The binder covers a mixed surface on a 3'-5' exoribonuclease from Marinomonas: an exposed strand edge, a helix bearing both hydrophobic side chains and glutamates, and an adjoining loop. It is a 63-residue minibinder that lays its second strand along that edge and its first helix against the target's helix.

Target sequence: MKVIVTDIETKDTLQTAVILSIGAVVVDTDTLTIGETFYCVMDENQPGRTVSESTMVWWEKQKKENPEAWSAAFPRYSMTFLKEGLNIFKEWIEETGIKRPQVFGNGPEFDNMILEHAFKTELGRSAPWDFGSNQSIRTAVLFGRELLGINPKYELSFEGCQHIAISDALHEARTLIEILKAFKGALKTEVAA

Starting binder: MKTPREAIKEFIELAKKVAEEEGGELLSPSLIFYSDDDGLVLEGEFIVKKDGKEKIYKKKYKR

Computed backbone of the complex, before any changes:
């Protein structure tokens, strides 16, 4: 089946957070391949959405230690408003042709719930996935570690820049693929024996 | 002028068509949305893999 792995960058950890960017990746769980990807950076001026001091302290640290991630999150000339960015994200999901997609966050209590809140407040509608379709990369990682003895989140080399939404989403997608690959490999070993 | 939806649809269709015409596997159609001085920009990139070789294709759409 095809699923969506999403990652966001924000200025808070509450459901009302200012959303700086959305990264998303299609994963085919049958072929263990990465499909379409999406990346959108929004204007930080989002009336009614929240900013936390601790998150901004963390971003100030990134400005020094990881300037590429900071520059991606805070572009000089972003004019894509949150409403427009969310609508483009919805349209991208629809054009994938995936019906009622399973959507993985890291975890869904952060990525998916913030997006769902923003869809409701900005577009007056539900996110383009069912509430029961929220899935967790963290749960997959836990099972990989406890059942298979692997931790691909930390074992795979990171491609791109950490804390850029699309780079993080791709790493999460590759992590999910390695966990699924290991489960399928265990089944093949059992059958071949 | 194309709407974002029209540009997304056109890009995905283009990527599938190019991969089919080359007889290769379509990899990683990616879309990046941002704004510049002239408005909304969509940048698309995709890869076609054939016989172990990868070719990168790029397309840019402007509002």
């Amino acid at each position: 089946m095809k699923v969506i792995v999403t990652d966001i960058e924000t200025k808070d950890t509450l459901q009302t957070a200012v959303i700086l960017s959305i990264g998303a990746v299609v994963v085919d769980t049958d072929t263990l391949t990465i499909g379409e990807t999406f990346y959108c950076v929004m204007d930080e001026n989002q009336p009614g959405r929240t900013v936390s001091e601790s998150t901004m302290v963390w971003w100030e640290k990134q400005k020094k230690e990881n300037p590429e991630a900071w520059s991606a999150a805070f572009p000089r000339y972003s004019m894509t408003f949150l409403k427009e960015g969310l609508n483009i994200f919805k349209e991208w999901i629809e054009e994938t042709g995936i019906k009622r997609p399973q959507v993985f966050g890291n975890g869904p209590e952060f990525d998916n719930m913030i997006l769902e809140h923003a869809f409701k407040t900005e577009l007056g509608r539900s996110a383009p996935w069912d509430f029961g379709s929220n899935q967790s990369i963290r749960t997959a990682v836990l099972f990989g570690r406890e059942l298979l003895g692997i931790n691909p989140k930390y074992e795979l080399s990171f491609e791109g820049c950490q804390h850029i939404a699309i780079s993080d989403a791709l790493h999460e997608a590759r992590t999910l693929i390695e966990i699924l690959k290991a489960f399928k490999g265990a089944l093949k070993t059992e059958v071949a024996a | 002028m194309k709407t974002p939806r029209e540009a997304i649809k056109e890009f995905i269709e283009l990527a599938k068509k190019v991969a089919e015409e080359e007889g290769g596997e379509l990899l990683s159609p990616s879309l990046i949305f941002y704004s510049d001085d002239d408005g909304l920009v969509l940048e698309g990139e995709f890869i076609v893999k054939k016989d172990g070789k990868e070719k990168i294709y790029k397309k840019k759409y402007k509002r």

All structures and outcomes here are computed predictions, not measurements, and real binding may differ.

## Mutant 1: S30Q

Q: Binder residue S30, on the second strand, only grazes the target's T37. Would dropping S30Q from the panel mean missing a better binder?

A: No, drop it; predicted binding declines. The mutant cannot be placed on the target with confidence, and serine's faint contact does not explain why.

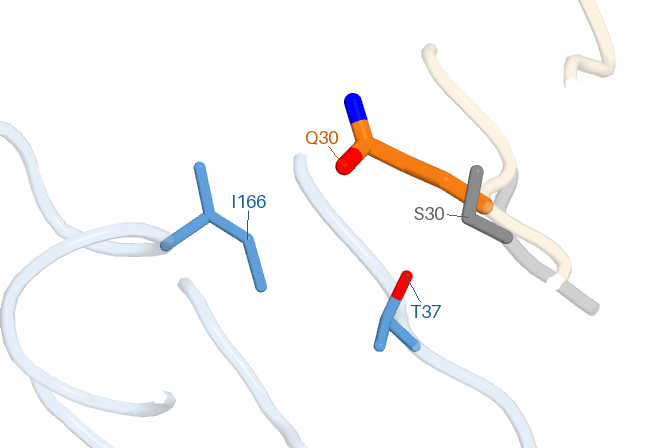
S30Q is shown near target T37 and I166, with the old side chain gray, the new one orange and the target's residues blue. Each close-up shows one of several predicted models, with close polar atoms joined by dashes; the text follows the consensus of the predictions, so the two can differ.

## Mutant 2: R5K and I8E

Q: On the binder's first helix, R5 forms salt bridges with target E94 and E95, lies against E91 with a backbone hydrogen bond, and sits near the like-charged K90. Binder I8 nestles against target E91, W92 and E95. Are R5K and I8E together an improvement?

A: No, they are predicted to be a large step backward, with no reliable pose. Glutamate may be repelled by this acidic helix, and lysine may bridge carboxylates less well than arginine, but the two effects cannot be separated here.

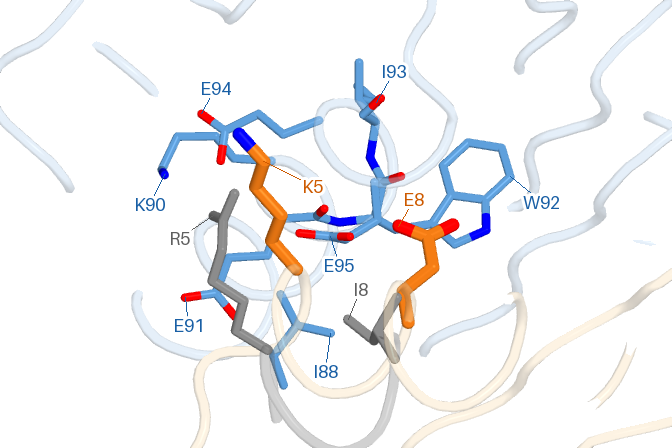
R5K and I8E are laid onto the earlier design's pose, beside target residues including K90, E91, W92, E94 and E95.

## Mutant 3: S30T

Q: Return to binder S30 and its light brush with target T37. Is S30T likely to strengthen binding?

A: No, it is expected to weaken it, so we keep the starting design. Again the pose is uncertain. Both threonine and glutamine are bigger than serine, so room may be limited, though the contacts do not establish that.

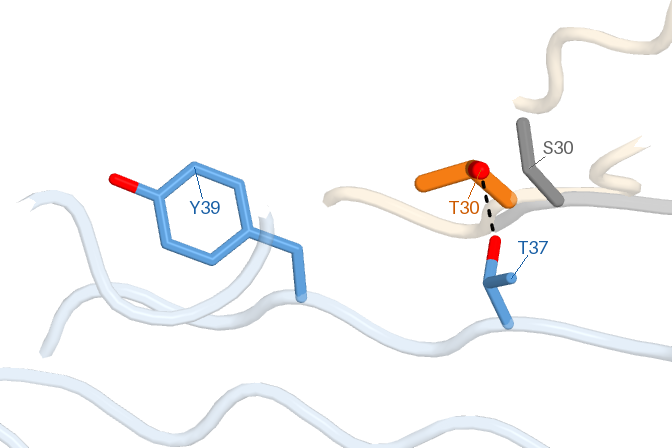
S30T is shown with target T37 and Y39.

## Mutant 4: I12R

Q: I12, on the binder's first helix, just reaches target E36. What would you expect I12R to do to the strength of binding, if anything?

A: Strengthen it, according to the prediction, and this becomes the best design so far. R12 forms a salt bridge with target E36, rests against E95 and hydrogen-bonds to that residue's backbone. A long, positive side chain seems well suited to a spot between two glutamates.

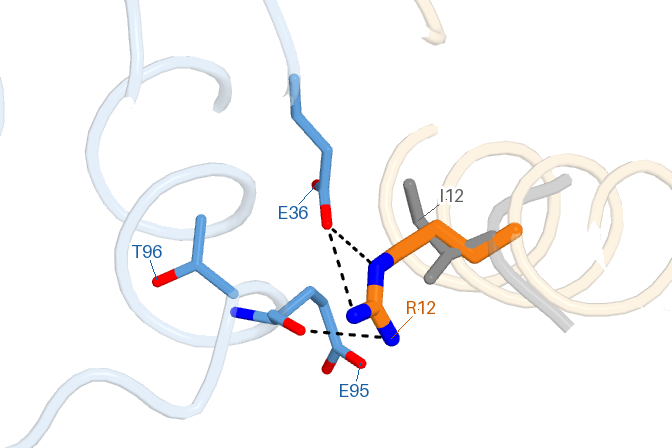
I12R is shown with target E36, E95 and T96.

## Mutant 5: G23N

Q: G23 lies in a binder loop and makes no lasting contact with the target. If we leave G23N out, do we miss a better binder?

A: No, modelled binding is about the same, and glycine stays. Asparagine finds no steady partner on the target either, which probably explains the indifference.

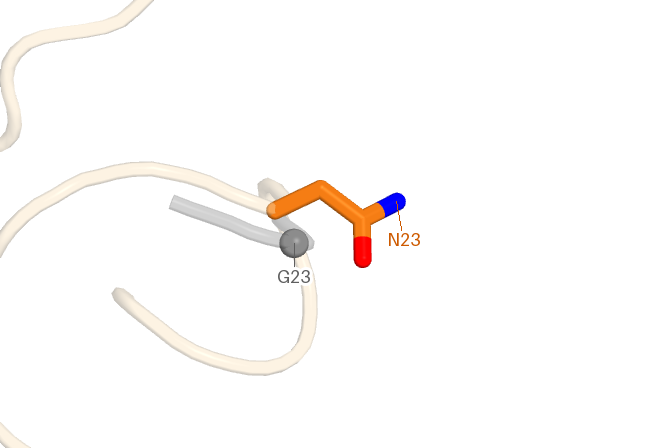
G23N is shown, with no target residue close enough to draw.

## Mutant 6: I47T

Q: I47, on the binder's third strand, has no consistent contact with the target. Does I47T improve on the best design so far?

A: No, it is predicted to be on par, and it is not adopted here. The smaller, more polar threonine also stays out of the interface. Both residues are beta-branched and comfortable in strands, which may make the exchange easy.

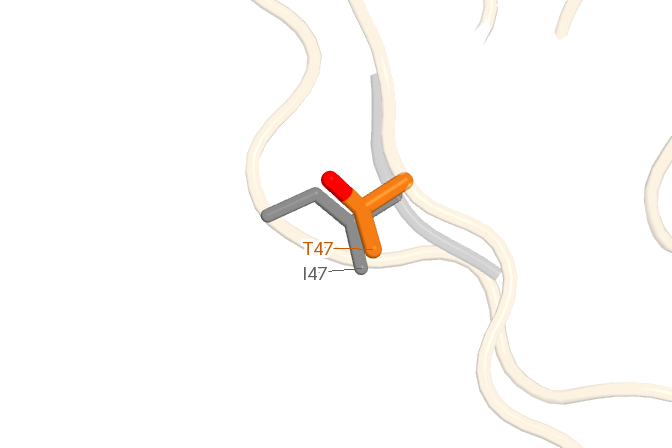
I47T is shown, with no target residue within drawing range.

## Mutant 7: R5N

Q: Binder R5 still bridges to target E94 and E95 and leans on E91 and E95. Is R5N likely to strengthen binding?

A: No, it is predicted to weaken it greatly, and no trustworthy pose emerges. Asparagine is short and neutral, so it presumably lacks both the reach and the charge to hold those glutamates. This time the loss belongs to position 5 alone.

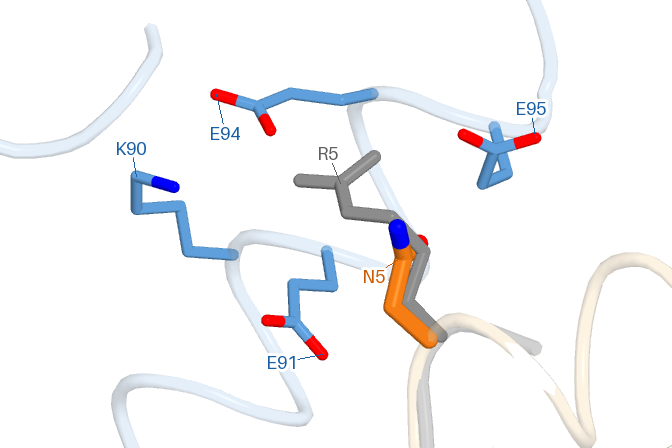
R5N is shown with target K90, E91, E94 and E95.

## Mutant 8: S35E

Q: S35, on the binder's second strand, tucks against S78 and M79 in the target's loop. It hydrogen-bonds to T80 and to the backbone of M79 and T80. What, if anything, should S35E do to binding?

A: Weaken it sharply, by the prediction. No dependable pose is found, so the reason is an inference: a pocket that fits a small hydroxyl may have no room for a long, charged side chain.

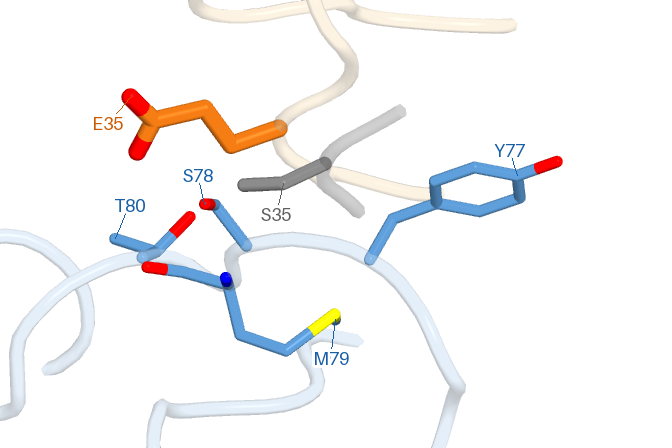
S35E is shown with target Y77, S78, M79 and T80.

## Mutant 9: L42A

Q: L42, on the binder's third strand, has no steady hold on the target. Would dropping L42A mean missing a better binder?

A: Yes, keep it; predicted binding is far better, and it joins I12R in the best design so far. A42 has no steady target contact either, but binder S30 gains a hydrogen bond to target T37. The smaller side chain may let the binder's sheet settle differently, although the contacts hardly account for so large a gain.

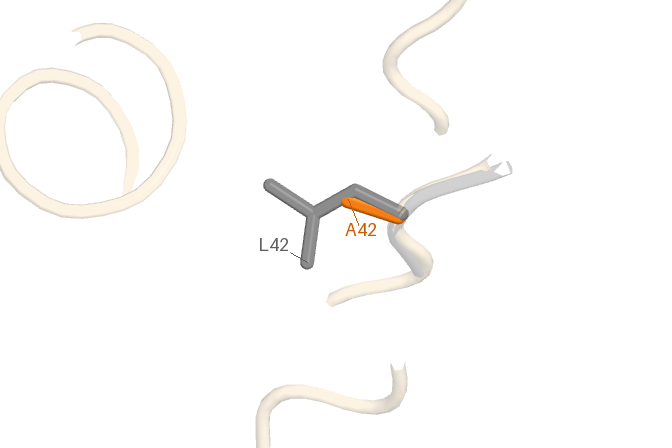
L42A is shown, with no target residue near enough to include.

## Mutant 10: R12L and L31V

Q: Binder R12 engages target E36 and E95, while binder L31, on the second strand, pairs its backbone with target T37 and Y39. Do R12L and L31V together improve on the best design so far?

A: No, the prediction is a step backward. V31 keeps the backbone pairing, while L12 merely rests against target E36, with no salt bridge or hold on E95. Binder R5 loses its backbone hydrogen bond to target E91, and binder I8 and L40 lose their packing against target E91 and I88, respectively. The missing charge is a plausible cause, but neither replacement is tested alone.

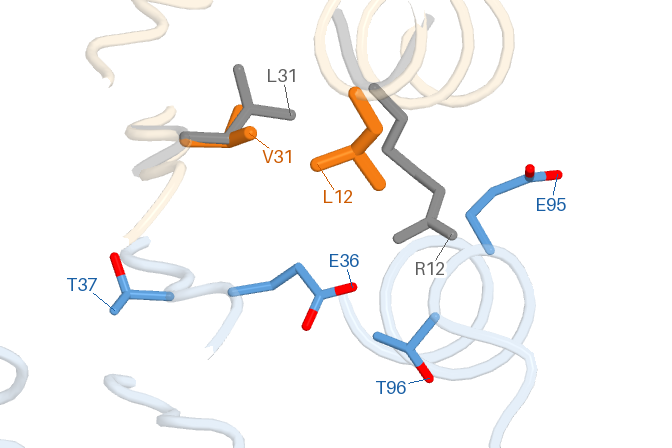
R12L and L31V are shown with target E36, T37, E95 and T96.

## Mutant 11: S35E

Q: With L42A in place, binder S35 touches target Y77 and M79 and keeps its hydrogen bonds to M79 and T80. Is S35E likely to strengthen binding in this setting?

A: No, modelled binding is again much weaker. This time we can inspect a pose: E35 presses against target M79 and T80 and bonds to the T80 backbone, but sits close to the target's negative E84. Binder D37 also loses touch with target Y77. Repulsion and disrupted hydrogen bonding probably add to the cost of greater size.

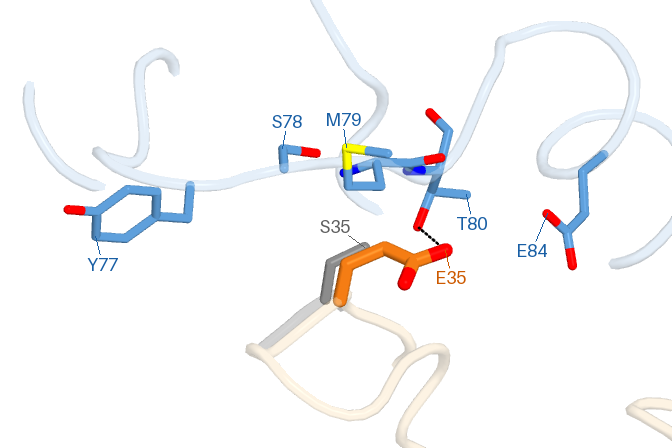
S35E is shown with target Y77, S78, M79, T80 and E84.

## Mutant 12: I32A and I47T

Q: Binder I32, on the second strand, lies against target Y39, while binder I47, on the third, has no regular target partner. What would you expect from I32A and I47T together?

A: Stronger predicted binding, so both enter the best design so far. A32 still touches target Y39, and T47 remains unengaged. Binder S30 loses its hydrogen bond to target T37, and binder S35 its bond to the target's T80 backbone, so the contacts do not explain the gain. The earlier neutrality of I47T hints at I32A, but that comparison predates L42A, and the credit stays with the pair.

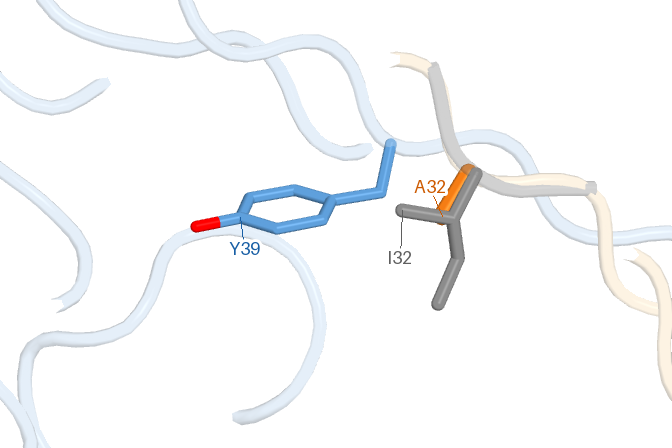
I32A is shown with target Y39.

## Mutant 13: F33R

Q: F33, on the binder's second strand, sets its ring against target F38, C40 and I88 and pairs its backbone with Y39 and V41. If F33R comes off the panel, do we miss a better binder?

A: No, drop it; predicted binding falls steeply, and the mutant has no convincing pose. The likely reason is that arginine gives up the ring's packing and brings a charge into a hydrophobic patch.

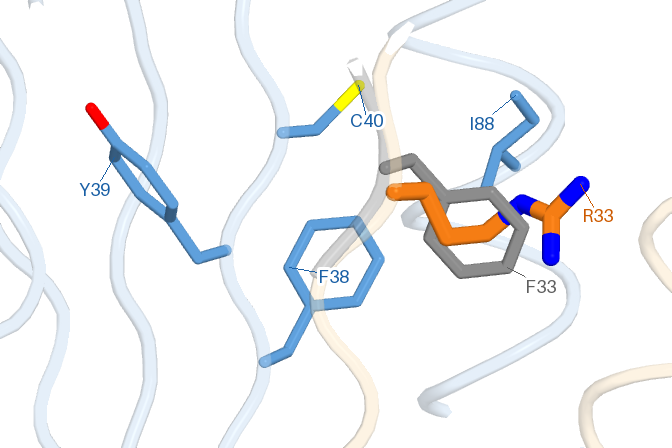
F33R is laid onto the earlier design's pose, with target F38, Y39, C40 and I88.

## Mutant 14: R5W

Q: Binder R5 now forms salt bridges with target E91 as well as E94 and E95. Is R5W an improvement over the best design so far?

A: No, it is a large step backward in the prediction. W5 lies against target E91, but the salt bridges are gone. Since small asparagine and bulky tryptophan both fare poorly, positive charge appears to matter more here than filling space.

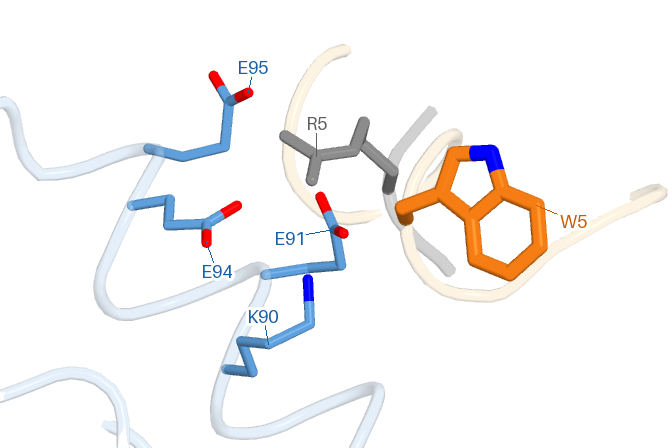
R5W is shown with target K90, E91, E94 and E95.

## Mutant 15: S35L

Q: Binder S35 sits against target Y77, S78 and M79, hydrogen-bonding to T80 and the M79 backbone. Is S35L likely to strengthen binding?

A: No, it is expected to weaken it greatly. L35 touches target M79 and F81 but makes neither hydrogen bond, and binder R5 loses its salt bridge to target E91. Leucine is uncharged, so repulsion cannot be the whole story at this position; the loop seems to need something small and polar.

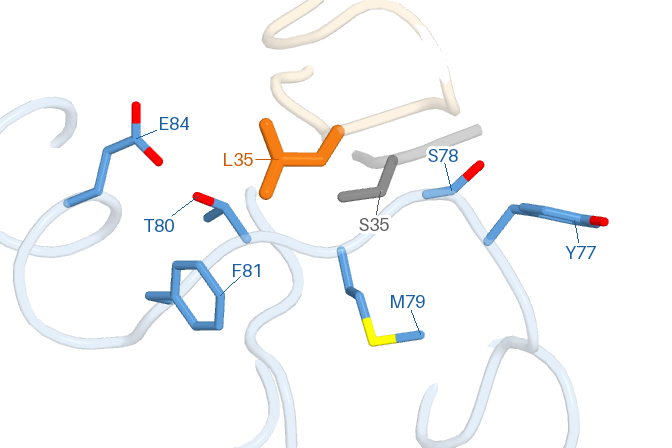
S35L is shown with target Y77, S78, M79, T80, F81 and E84.

## What the target wants

The best design overall is mutant 12, carrying I12R, I32A, L42A and I47T. It is predicted to bind far better than the start, and its interface is modelled with confidence.

Final binder: MKTPREAIKEFRELAKKVAEEEGGELLSPSLAFYSDDDGLVAEGEFTVKKDGKEKIYKKKYKR

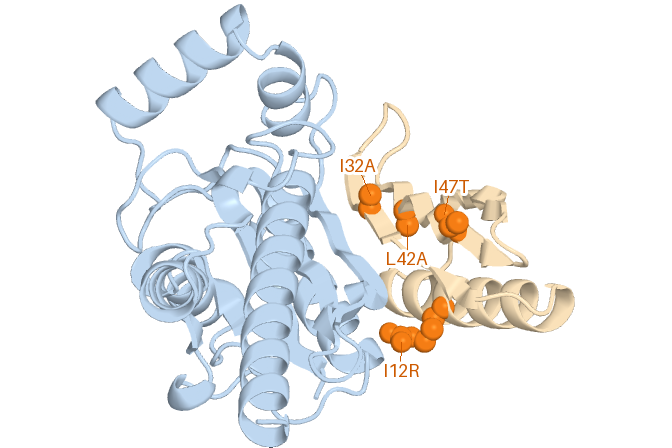
The whole final complex is shown with the target pale blue, the binder pale orange and the side chains that differ from the start as orange spheres.

The predictions favor long, positive side chains on the binder's first helix: R5 facing target E91, E94 and E95, and R12 between target E36 and E95. They also favor a hydrophobic centre, with binder F33 against target F38, C40 and I88. Around it, binder P4 and L40 meet target I88, and binder I8 meets target W92. The backbones of binder P29, L31 and F33 pair with the target's strand edge, and the small hydroxyl of binder S35 fits the target's loop.

The same predictions argue against neutral residues at binder position 5, a charge at 33, and larger side chains in place of serine at 30 or 35. They favor alanine at 42, and at 32 in company with T47, so trimming a side chain is worth trying even where it makes no steady contact with the target.